Student: The target is an antibiotic biosynthesis monooxygenase from the Pseudomonas aeruginosa group. Its site spans helices and a neighbouring strand, and the binder is an antibody Fv.

Target sequence: MPALNPASHVVSIRARRGQSQLLGQRLHALALLGRAVPGCLRYEVSQAGEDADLWLIHSAWSDEDALLAHLCGEAQRVFAEVLWQALAATLEIEERIL

Starting design: VH: QVQLQESGPGLVKPSETLSLTCTVSGFSVSRSALHWVRQAPGKGLEWLGVIYSSRKTNYNTPFTSRLTISVDTSKNQFSLKLSSVTAADTAVYYCARFGRGRIDHWGQGTLVTVSS VL: EIVLTQSPDFQSVTPKEKVTITCRASQSPSFLLHWYQQKPDQSPKLLIKHIITLDSGIPSRFSGSGSGTDFTLTINSLEAEDAATYYCQQLHNMRLTFGQGTKLEIK

Tutor: The site has a hydrophobic middle, including L68, F79, L91 and I93, with acidic E64 and D65 on a helix and E92, E94 and E95 along and just beyond the strand. Binder residues carry VH or VL, numbered sequentially along each chain; unprefixed residues are the target's. Every structure, gain, loss and tie here is a computed estimate, not a measurement.

Student: Would one expect the first step, VH K56Y + VL T53N, to bind less well than the start?

Tutor: Yes, much weaker binding is expected. VL N53 keeps the hydrogen bond to the L91 backbone but loses threonine's packing against T90 and E92. VH K56 only grazes D65, and tyrosine finds no lasting partner. Hydrogen bonds to E64 also disappear, and either replacement could be responsible.

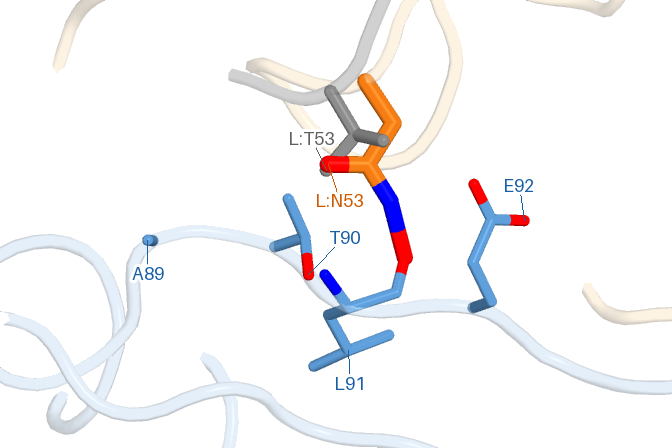
VL T53N near T90, L91 and E92, with the old side chain gray, the new one orange and target residues blue. Each close-up shows one of several predicted models, with close polar atoms joined by dashes; the description keeps to bonds found in a majority of the models.

Student: If we make VH S32R, do we lose affinity?

Tutor: No, we gain predicted affinity. This CDR-H1 serine hardly reaches E64, whereas arginine forms a salt bridge with E95, and VH R100 gains one with E94. A long, positive side chain seems to suit this acidic patch. This becomes the working design, the base for further replacements.

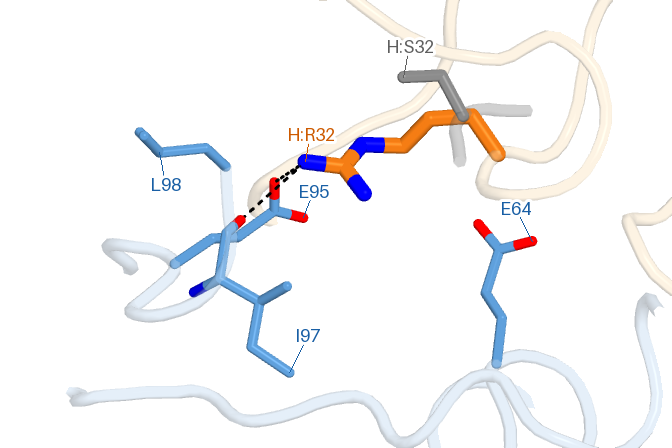
VH S32R with target E64 and E95.

Student: Does VH A33H make the association less stable?

Tutor: Yes, the modelled association is less stable. Histidine adds packing against E64, D65 and L68, but neighbouring VH R32 trades E95 for E64 and approaches the positive R96, while VH R100 loses its E94 bridge. Those disturbances may outweigh the packing.

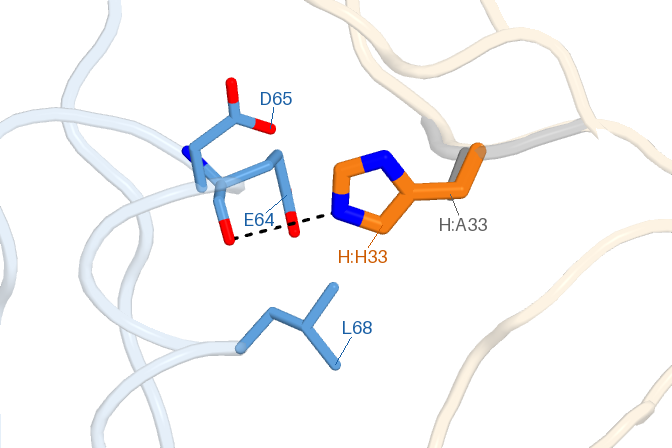
VH A33H with target E64, D65 and L68.

Student: Would VL S30A + VL K49R be worth keeping?

Tutor: No, predicted binding declines sharply. Alanine, lacking a hydroxyl, loses the hydrogen bond from CDR-L1 to the Q76 backbone. In the framework, VL R49 still pairs with E92 but no longer rests against it. The two effects cannot be separated.

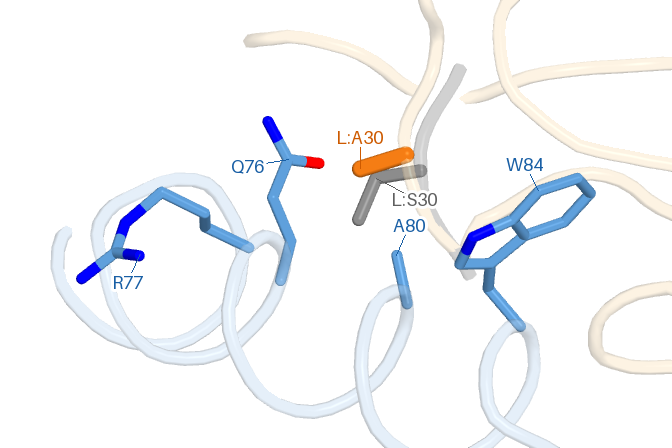
VL S30A with target Q76 and A80.

Student: Is VH R31N + VH S53R + VH F98R + VL H50Y predicted to strengthen or weaken binding?

Tutor: To weaken it greatly. In the working design, VH R31 contacts N5 and P6, VH S53 skims E64 and D65, VH F98 lies against L68, and VL H50 against L91 and I93. The variant cannot be placed reliably, so its contacts are unknown. Putting a charge beside L68 is one plausible cost.

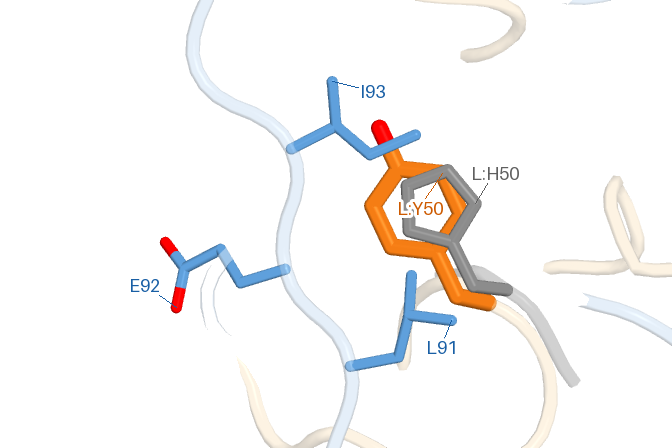
VL H50Y with target L91, E92 and I93.

Student: Judge VH R100S: does binding drop?

Tutor: Yes, it drops steeply in the prediction. This CDR-H3 arginine lies along I93, E94 and E95 and pairs with E94. Serine hydrogen-bonds to E95 but supplies neither the packing nor the bridge, so both length and charge probably matter.

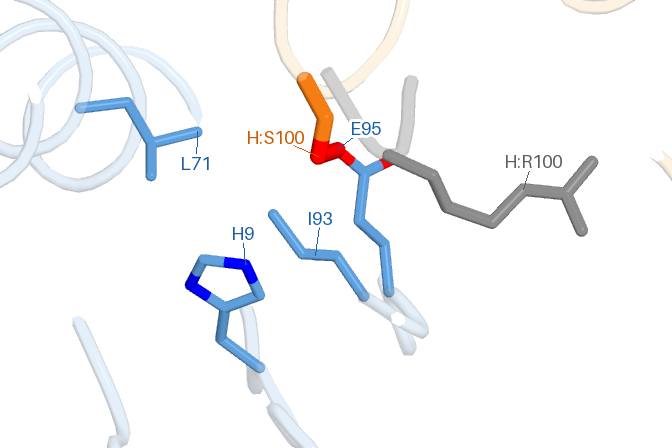
VH R100S near I93 and E95, with the old binder overlaid on the new pose.

Student: Would one anticipate poorer binding from VH R32S + VH S54D + VH R100K + VL F31L?

Tutor: Yes, far poorer binding is anticipated. These replace the arginines bridging to E95 and E94, a serine bonded to D65, and a ring nestled among L71, Q76, F79, L91 and I93. No trustworthy pose emerges to show which change matters most.

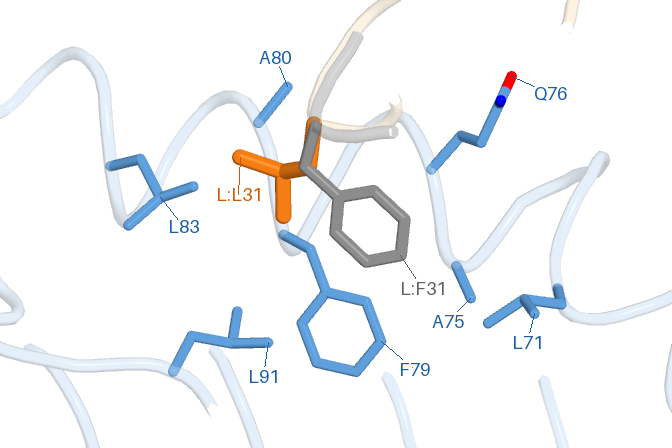
VL F31L near L71, F79 and L91, with the variant overlaid on the earlier design's pose.

Student: Do we lose affinity with VH R32F?

Tutor: Yes, computed affinity falls. Phenylalanine leans against E95 but cannot form a salt bridge, and the bridge from VH R100 to E94 goes too. Bulk apparently cannot stand in for charge here.

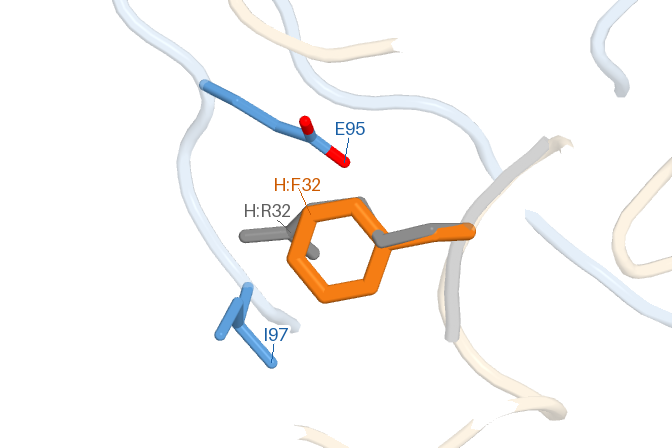
VH R32F near E95 and I97, with the old binder overlaid on the new pose.

Student: Does VH R32S + VH S54D destabilize the complex?

Tutor: Yes, it is predicted to be far less stable. The E95 bridge vanishes, and in CDR-H2 a hydrogen bond to D65 gives way to a negative charge beside it. Repulsion probably compounds the loss of the arginine.

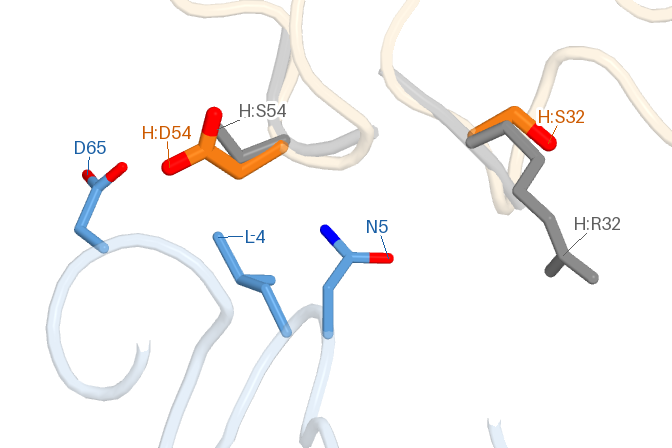
VH R32S + VH S54D near N5 and D65, with the old binder overlaid on the new pose.

Student: If VH A33H + VL S30T + VL I52V + VL M94Y were adopted, would it be worth keeping?

Tutor: Yes, predicted binding improves, and all four enter the working design. In CDR-L3, VL Y94 extends methionine's L68 contact to A69 and C72. VL T30 hydrogen-bonds to the Q76 side chain instead of its backbone, while the smaller VL V52 loosens contact with L83, A89 and T90.

VH H33 again sits against E64, D65 and L68, but now VH R32 bridges both E64 and E95. That may explain why histidine fits here despite losing alone, though no single replacement can take the credit.

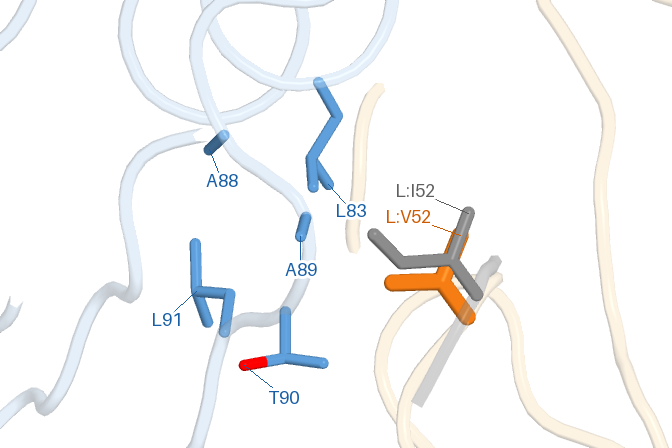
VL I52V with target L83, A89 and T90.

Student: Should VH Y52K + VH G99N + VL K49H + VL T53Y strengthen or weaken binding?

Tutor: It is predicted to weaken it substantially. VH K52 loses tyrosine's packing against L68, and VL H49 meets E95 in place of lysine's bridges to E92 and E94. The backbone partner of VL position 53 moves from L91 to I93, and VH position 99 stays marginal. The whole pose shifts, which blurs individual effects.

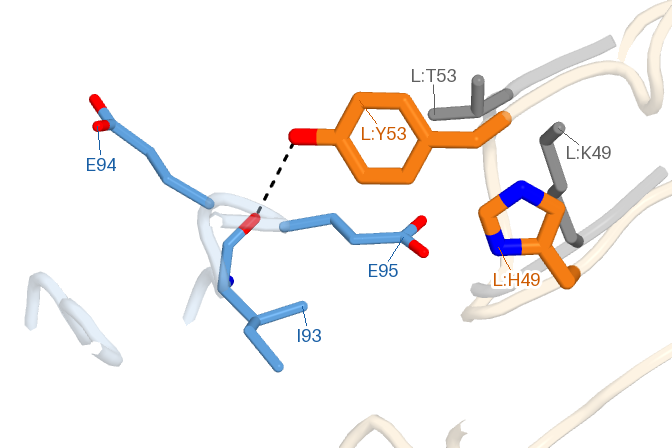
VL T53Y + VL K49H near I93, E94 and E95, with the old binder overlaid on the new pose.

Student: Consider VH S53N + VH S54Y: does binding drop?

Tutor: Yes, modelled binding drops a long way. Both serines hydrogen-bond to D65, whereas asparagine merely brushes E64 and tyrosine makes no lasting contact. VH K56 picks up a bridge to D65, but VH R32 loses its bridge to E64. Small hydroxyl side chains seem to fit this spot better.

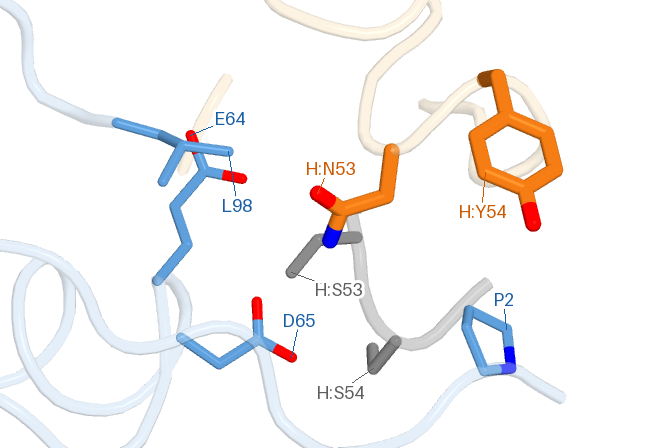
VH S53N + VH S54Y with target E64 and D65.

Student: Would one expect VH R32S + VH R97F + VH F98Y + VL F31W to bind less well than the working design?

Tutor: Yes, much weaker binding is expected. VH S32 loses both salt bridges, VH Y98 loses the L68 contact, and VH F97 gives up a faint touch on E95. VH H33 also lets go of E64 and D65. VL W31 adds I93 to its contacts, apparently too little to compensate.

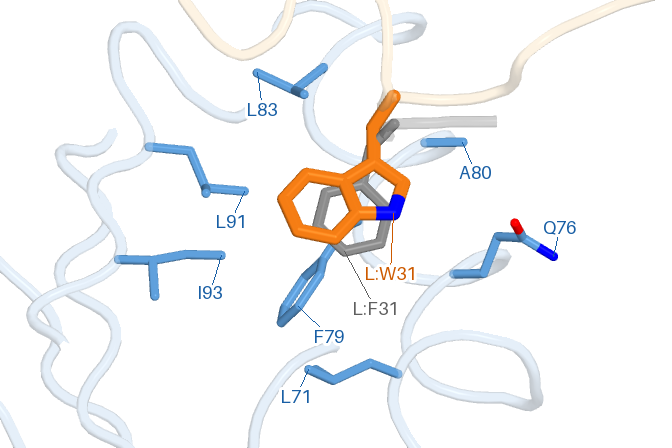
VL F31W with target Q76, F79, L91 and I93.

Student: If we make VH H33A + VH S53T, do we lose affinity?

Tutor: Yes, predicted affinity falls heavily. Threonine keeps serine's hydrogen bond to D65 and adds packing, but alanine gives up histidine's hold on E64, D65 and L68. Removing histidine looks the likelier cause.

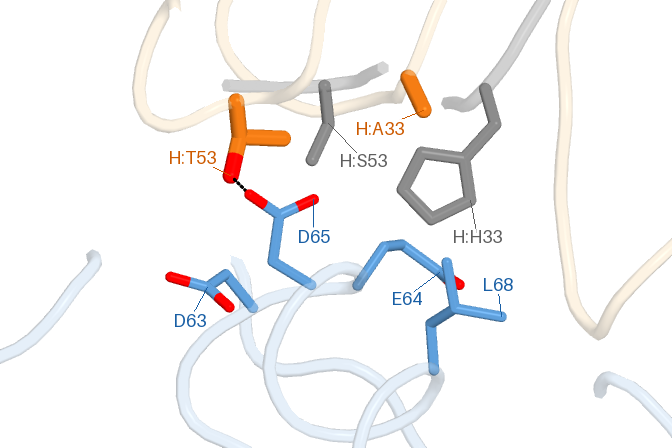
VH S53T + VH H33A with target E64, D65 and L68.

Student: Does VH S53T + VL L33F make the association less stable?

Tutor: No, it is computed to be more stable, and both join the working design. VH T53 keeps the D65 hydrogen bond, adds another through its backbone, and packs against E64. Neither leucine nor phenylalanine at VL position 33 steadily touches the target, though an indirect effect is possible. This also points to VH H33A as the previous step's problem.

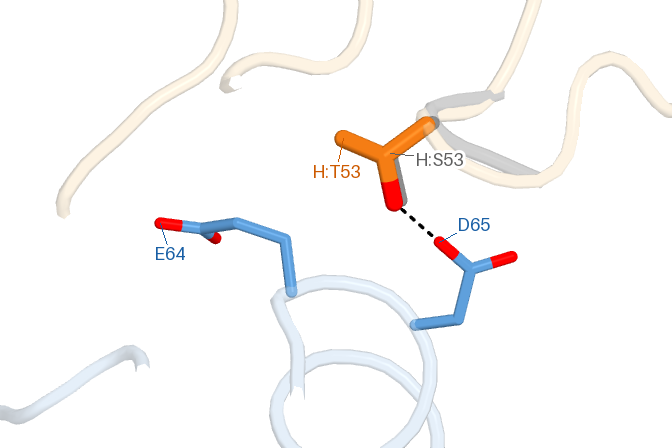
VH S53T with target E64 and D65.

Student: Would VL I51V + VL V52W be worth adopting?

Tutor: No, predicted binding declines. In CDR-L2, tryptophan turns glancing contacts into packing against L83, W84 and L91, while VL V51 loses a light touch on L83 and W84. Across the interface, VH H33 and VH T53 lose some contacts around E64 and D65, which may offset the gain.

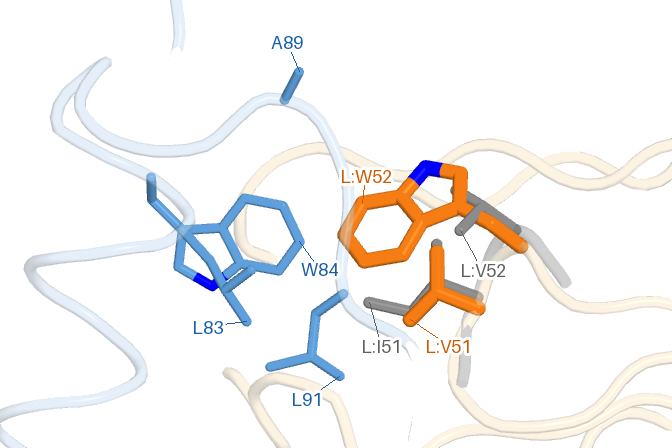
VL V52W + VL I51V near L83, W84 and L91, with the old binder overlaid on the new pose.

Student: Is VH R32K + VL T30S + VL R95L + VL L96W predicted to strengthen or weaken binding?

Tutor: Neither; predicted binding stays about the same, and the working design stands. Lysine preserves the bridges to E64 and E95, suggesting that positive charge is the key there. VL S30 still touches Q76 but loses the hydrogen bond and the A80 contact. VL position 95 stays off the target, and VL W96 only grazes L68.

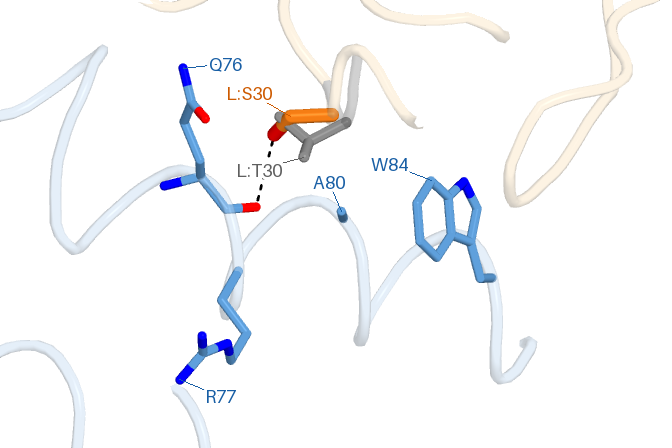
VL T30S with target Q76 and A80.

Student: Which design comes out best overall?

Tutor: The one carrying VH S32R + VH A33H + VH S53T + VL S30T + VL L33F + VL I52V + VL M94Y, which is predicted to bind far better than the start.

Final design: VH: QVQLQESGPGLVKPSETLSLTCTVSGFSVSRRHLHWVRQAPGKGLEWLGVIYTSRKTNYNTPFTSRLTISVDTSKNQFSLKLSSVTAADTAVYYCARFGRGRIDHWGQGTLVTVSS VL: EIVLTQSPDFQSVTPKEKVTITCRASQSPTFLFHWYQQKPDQSPKLLIKHIVTLDSGIPSRFSGSGSGTDFTLTINSLEAEDAATYYCQQLHNYRLTFGQGTKLEIK

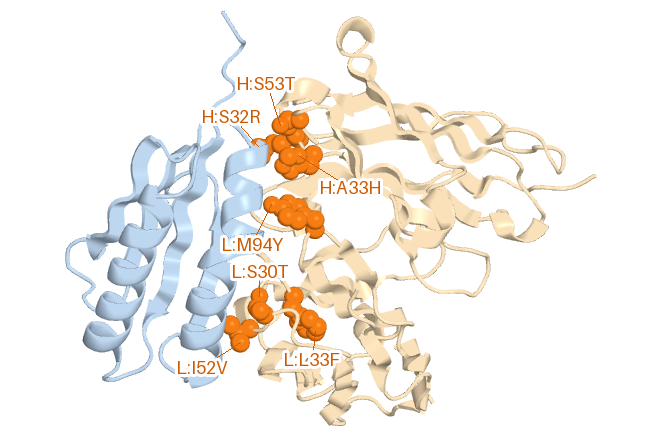
The final complex, with the target pale blue, the binder pale orange and side chains that differ from the start as orange spheres.

Student: What does this target want from a binder?

Tutor: The predictions favor long, positive side chains facing its glutamates: arginine, or probably lysine, at VH position 32 for E64 and E95, VH R100 and VH R102 for E94, and VL K49 for E92 and E94. Beside D65 they favor small hydroxyl residues, VH T53 and VH S54, along with VH H33 when the neighbouring salt bridges survive.

Over the hydrophobic middle they favor rings: VH Y52, VH F98 and VL Y94 around L68, VL F31 against F79 and L91, and VL H50 against L91 and I93. VL T30 and VL T53 add hydrogen bonds to Q76 and the L91 backbone.

They argue most directly against removing the charge at VH positions 32 and 100. Evidence from combined replacements also discourages an acidic or bulky residue at VH position 54, charges in place of the rings at L68, and extra bulk that gains local packing while loosening contacts elsewhere.